# Interface swaps in a nanobody against a plasmid stabilization system protein

The target was a plasmid stabilization system protein from Cyanobacteriota.

Target sequence: MSYSVEFTLDATAEIEALTPTIQERILRKVRWLLDNFEQVNHQALSANLSGLFKLRVGDYRVIYSFVITEKRIIIHKVGHRSSIYS

Starting nanobody, numbered sequentially: DVQLVESGGGLVQPGGSLRLSCAASGRTSSLRTMGWFRQAPGKEREFIGAITWIASPPYYALSEKGRFTISRDNSKNTLYLQMNSLRPEDTAVYYCAARRKVLLGPGDYYDYWGQGTLVTVSS

Here is the predicted structure of the unmutated complex.
Amino acid sequence: MSYSVEFTLDATAEIEALTPTIQERILRKVRWLLDNFEQVNHQALSANLSGLFKLRVGDYRVIYSFVITEKRIIIHKVGHRSSIYS
Amino acid sequence: DVQLVESGGGLVQPGGSLRLSCAASGRTSSLRTMGWFRQAPGKEREFIGAITWIASPPYYALSEKGRFTISRDNSKNTLYLQMNSLRPEDTAVYYCAARRKVLLGPGDYYDYWGQGTLVTVSS
Repeated sequence: MSYSVEFTLDATAEIEALTPTIQERILRKVRWLLDNFEQVNHQALSANLSGLFKLRVGDYRVIYSFVITEKRIIIHKVGHRSSIYS
Repeated sequence: DVQLVESGGGLVQPGGSLRLSCAASGRTSSLRTMGWFRQAPGKEREFIGAITWIASPPYYALSEKGRFTISRDNSKNTLYLQMNSLRPEDTAVYYCAARRKVLLGPGDYYDYWGQGTLVTVSS
């Protein structure tokens, strides 16, 4: 069974605020993440924030966590690299 | 406060085609994902595919092998399922479902469900 990706309500609002072109690029990369989840070297967001990871999409970042046993990825934040960590 | 109504089901010969529609009404501006499921008698409900309101291609269950196509209209209020090369094992009640969060992949947790439309494929 393939992984699934759920955006939180906050992440849904954040991606909707982006232009359609940027939305498409982010969603394409998120689909790549779900299709290749077990082969990806997941980049931890910070050494002190266990369980949170980042996905780079140009100048944008997607912050996610996952539950391997449920094959479920959770997108917590979407935003420009200059502001997403605020 | 969201209502989903499927239509377009009916009797079709093997090898035929059928297009299902799902009309959403009510507070539809809150919807972010819509999907199609089916349930044959005595079987578990099966995911067919889903589409998000954000620019993304539809996601399909691997078992469909390209016979089914999901699309939506420009208003985002109507979801379609085009079914081609139909076989007797496609006989089922087809359900439309919707949720307020973006979901990619084969998740089955949806907030709203239609009543279903029967598709019978019989020679």

All structures and changes in binding came from computation, not from measurement.

## P57L

The predicted consequence of the CDR2 swap P57L was a gain in complex formation over the starting design. Proline had rested against the target's helical R31 and hydrogen-bonded to it through the backbone, whereas leucine only grazed it. Binder P58 also lost its hydrogen bond to target R31, and binder S56 left target L27. These losses did not explain the gain. The mutant became the template, the best design so far, on which further swaps were made.

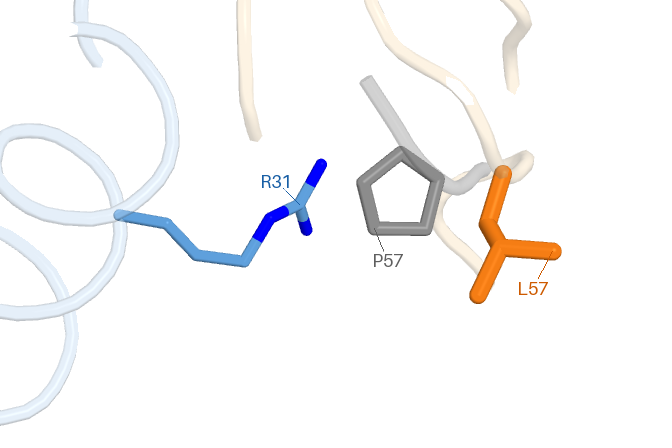
P57L beside target R31, with the old side chain in gray, the new one in orange and the target in blue. Here and below, any dashes link polar atoms that lie close in one sampled model; the text follows the consensus of the predictions, so the two can differ.

## L104V

With L104V in CDR3, modelled association was on par with the template. Valine kept the backbone hydrogen bond to target strand residue V5 and added packing against target L34, while binder R99 and K101 gained contacts with target E6. These additions brought no evident benefit, and leucine stayed.

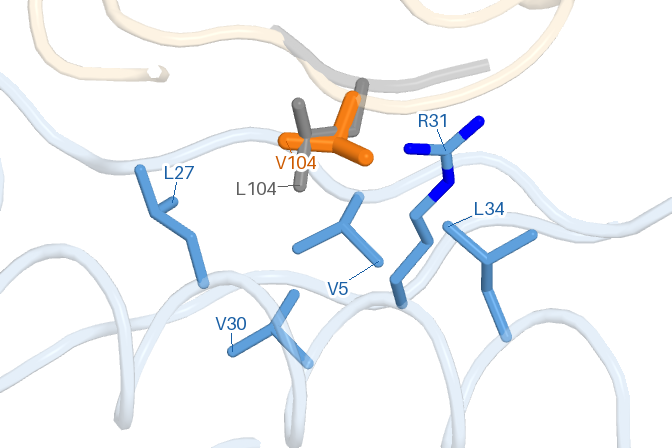
L104V among target V5, L27, V30, R31 and L34.

## L104I

L104I tightened the binder's predicted hold on the target. Isoleucine made the same backbone bond to target V5 as leucine, so the contacts offered no explanation. It may have fitted better by combining leucine's size with the branching near the backbone that suits extended chains. The swap was kept.

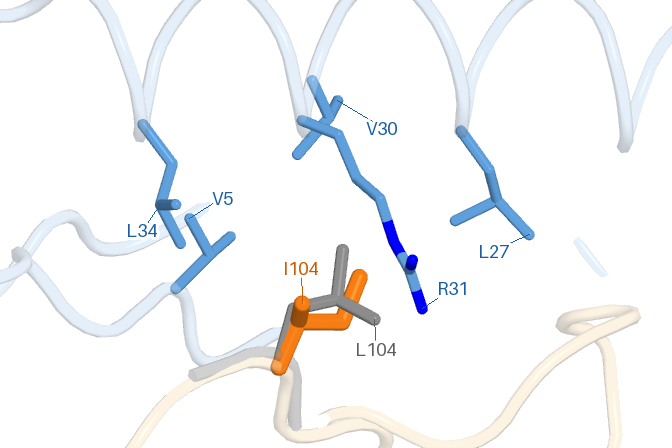
L104I among target V5, L27, V30, R31 and L34.

## Y109E

Y109E in CDR3 brought a computed loss in complex formation. Tyrosine had lain against target R72, whereas glutamate placed a negative charge near target E6 and E70. The backbone hydrogen bond from binder G107 to target S4 also disappeared. Charge repulsion and lost packing were plausible causes, and the template was unchanged.

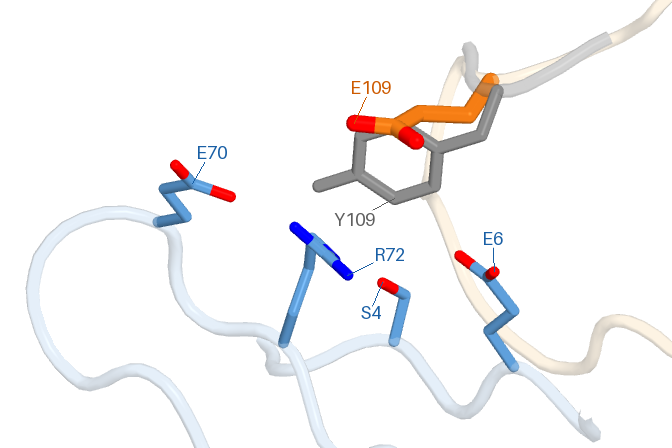
Y109E near target S4, E6, E70 and R72.

## K101R

For the mutant carrying K101R in CDR3, predicted association was favored over the template. Arginine retained lysine's packing against target T8 and L9 and also reached F7, while binder V102 gained contact with target T12. Since the charge was conserved, the broader contact probably mattered. This mutant became the template.

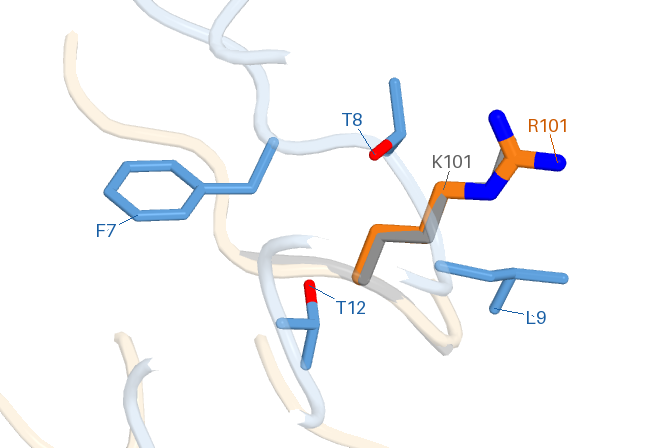
K101R beside target F7, T8, L9 and T12.

## L103W

The CDR3 swap L103W loosened the modelled hold. Leucine had packed against target E6, and tryptophan spread to target S4 and R72 as well. Despite other added contacts, binder P106, G107 and Y109 lost theirs with target S2, S4 and R72, respectively. The large ring may have displaced its neighbors, and the swap was dropped.

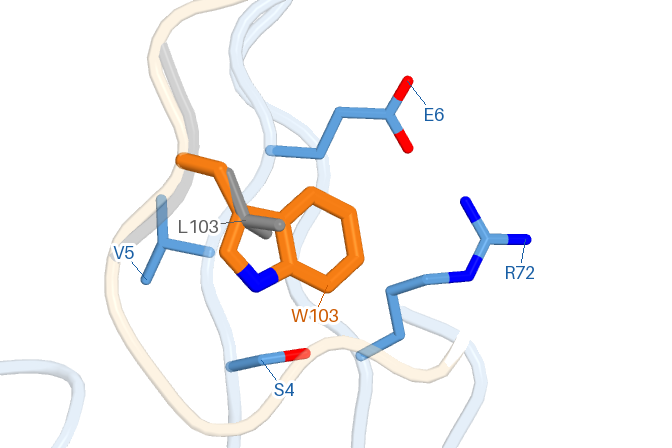
L103W beside target S4, V5, E6 and R72.

## R101F+Y109D

R101F+Y109D caused a large predicted loss in complex formation. Phenylalanine kept contact with target L9 but not F7 or T8, and aspartate traded tyrosine's packing on target R72 for a like charge near target E6. Binder V102 and G107 also lost their bonds to target T12 and S4. The repulsion resembled that in Y109E, but neither swap could be blamed alone. Both were discarded.

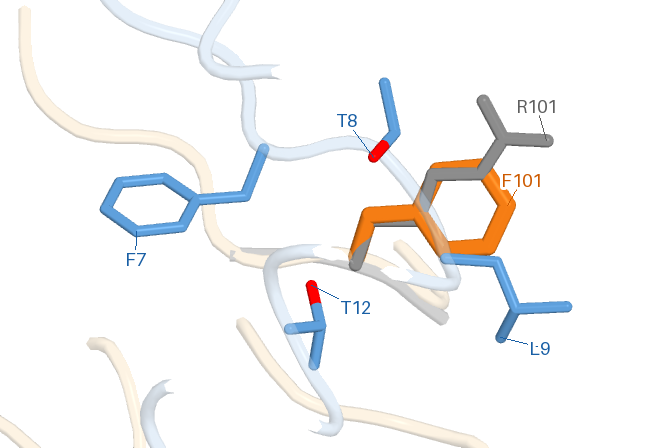
R101F beside target F7, T8, L9 and T12.

## P106Q

With P106Q in CDR3, computed association was disfavored relative to the template. Proline had sat against target S2 and S4. Glutamine instead hydrogen-bonded to S2, and binder G107 lost its bond to target S4. The rigid ring probably helped shape this stretch of the loop, and proline was retained.

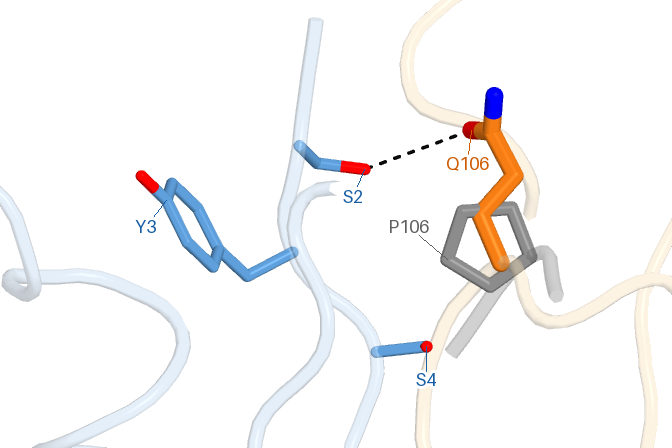
P106Q beside target S2, Y3 and S4.

## V102T+Y109N

The paired CDR3 swaps V102T+Y109N left the predicted hold looser. Threonine, shaped like valine but polar, kept the backbone bond and packing with target F7 yet lost target T12. Asparagine gave up target R72 and only brushed E6. Binder R101 and G107 also shed contacts. Either swap could have been responsible, and neither was kept.

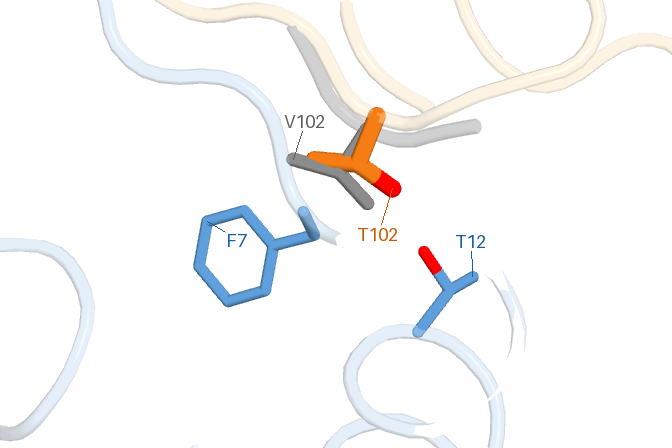
V102T beside target F7 and T12.

## A55L

For A55L in CDR2, the modelled consequence was a large loss in complex formation. Leucine packed against the target's helical L27, which alanine had scarcely reached. However, binder Y59, P106 and G107 lost contacts with target R31, S2 and S4, respectively, suggesting that the extra bulk disturbed how the binder sat. Alanine stayed.

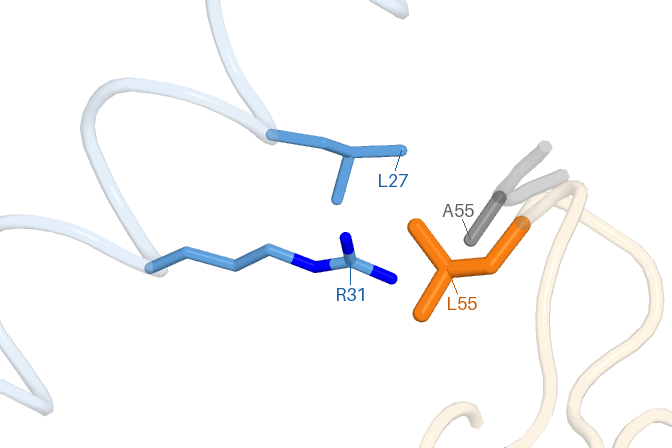
A55L beside target L27 and R31.

## R101F+P106T

For the mutant carrying R101F+P106T, predicted association was strongly disfavored relative to the template. Arginine had covered target F7, T8 and L9, and proline had covered target S2 and S4. The mutant could not be placed reliably on the target, so its contacts could not explain the result. Both swaps were rejected.

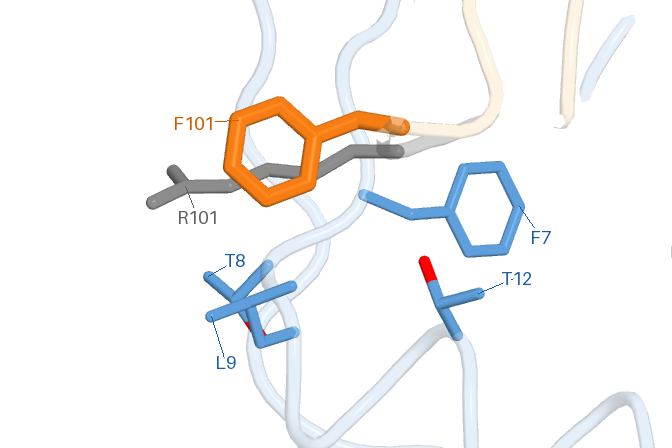
R101F with target F7, T8, L9 and T12.

## L103R

L103R made the computed hold tighter. Arginine replaced leucine's packing against target E6 with a salt bridge, and binder Y59 and R101 gained packing on target L34 and E6, respectively. Complementary charge appeared to suit this site better than tryptophan's bulk. The bond from binder G107 to target S4 was lost here too, so it was evidently dispensable. The mutant became the template.

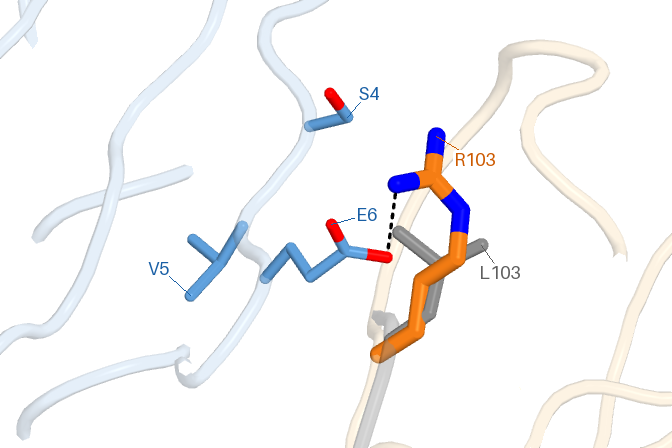
L103R beside target S4, V5 and E6.

## R101Q

R101Q made no appreciable difference to predicted complex formation. Glutamine lost the salt bridge that arginine made with target E6 in this template, but still packed against target T8 and L9 and hydrogen-bonded to the backbone of F7. Binder R103 added a bond to target S4. The new bonds may have offset the lost charge pairing, and arginine was retained.

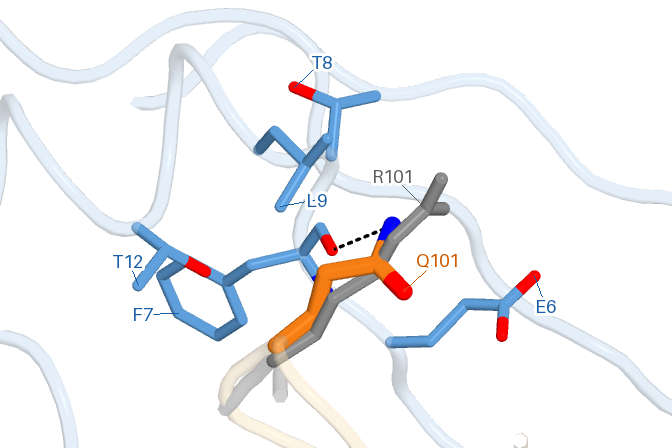
R101Q beside target E6, F7, T8, L9 and T12.

## G105L

With G105L in CDR3, modelled association was heavily disfavored relative to the template. Glycine had lightly touched target Y3 and S4. Leucine found no consistent partner, and the binder adopted a different pose. The loop probably needed glycine's small size or backbone freedom, and the swap was discarded.

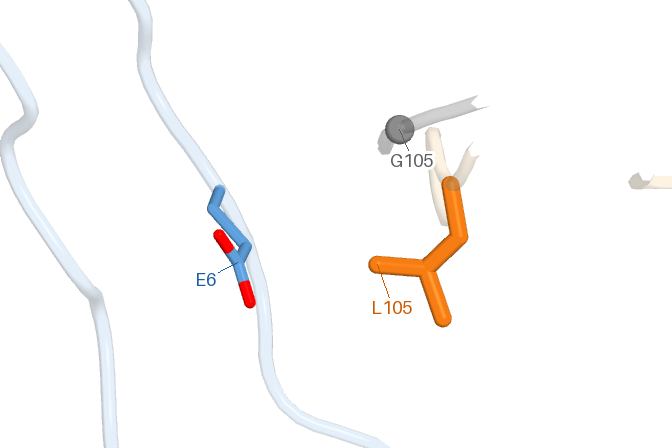
G105L with target E6, showing the old binder overlaid on the new pose.

## R32Q

The CDR1 swap R32Q left the predicted hold neither tighter nor looser. Glutamine preserved packing against the target's helical T12 and E16, and replaced the salt bridge to E16 with a hydrogen bond. A neutral polar partner therefore seemed sufficient. The template kept arginine.

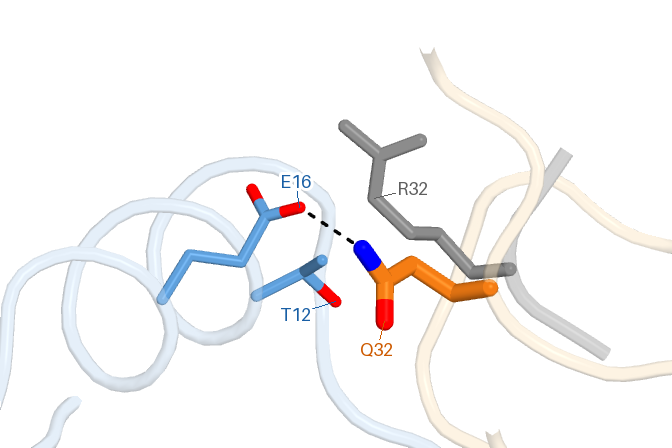
R32Q beside target T12 and E16.

## W53L+V102I

W53L+V102I produced a computed gain in complex formation. Neither tryptophan nor leucine at CDR2 position 53 made lasting contact with the target. Isoleucine kept valine's backbone bond to target F7 and its packing on F7 and T12, but lost the hydrogen bond to T12.

Elsewhere, binder A55 and L57 gained packing on target E24 and L27, and binder P58 regained its bond to target R31, while binder R101 and Y109 left target T8 and R72. CDR2 may have settled better against the helix, although neither swap could be credited alone. Both were kept.

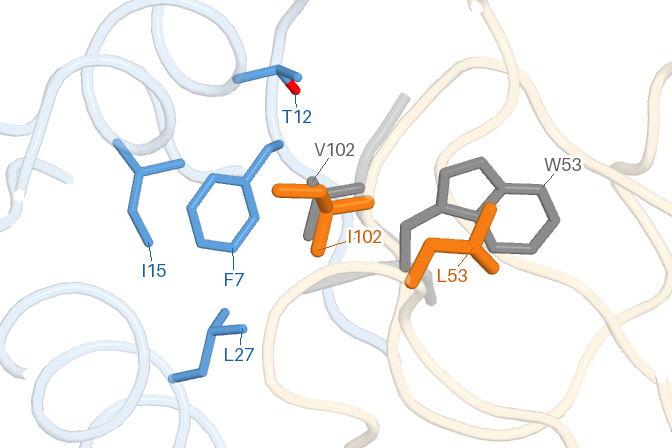
W53L+V102I with target F7, T12, I15 and L27.

## P57L+L104I+K101R+L103R+W53L+V102I

The best design combined these six swaps. It was predicted to bind far better than the starting nanobody, and its interface was modelled with confidence.

Final sequence: DVQLVESGGGLVQPGGSLRLSCAASGRTSSLRTMGWFRQAPGKEREFIGAITLIASLPYYALSEKGRFTISRDNSKNTLYLQMNSLRPEDTAVYYCAARRRIRIGPGDYYDYWGQGTLVTVSS

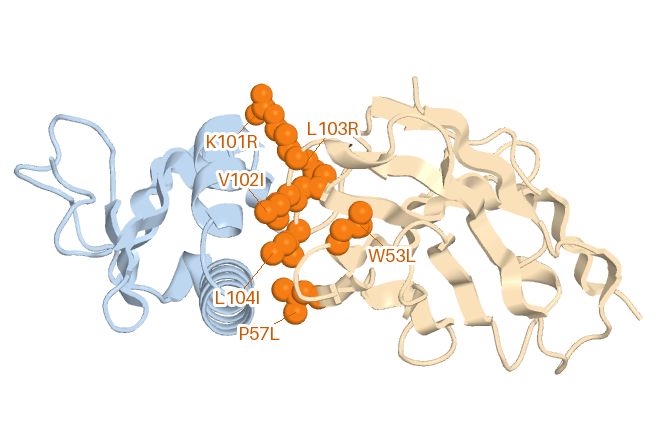
The final complex, with the target in pale blue, the binder in pale orange and side chains that differ from the start as orange spheres.

## What the predictions favored

The predictions favored a CDR3 that paired its backbone with target strand residues V5 and F7, using branched hydrophobic residues at binder positions 104 and 102. Positive charge suited target E6, which formed salt bridges with binder R99, R101 and R103. Binder positions 101 and 32 took long polar side chains, with glutamine matching arginine at each. Against the target's helical face, binder I54, A55, L57 and Y59 supplied largely nonpolar packing, and the P58 backbone bonded to target R31.

The models also favored keeping binder A55 and G105 small, P106 rigid and Y109 in place. They argued against acidic residues at binder position 109, near target E6, and against tryptophan at 103. Phenylalanine at 101 and threonine at 102 were also suspect, although each appeared only alongside another swap.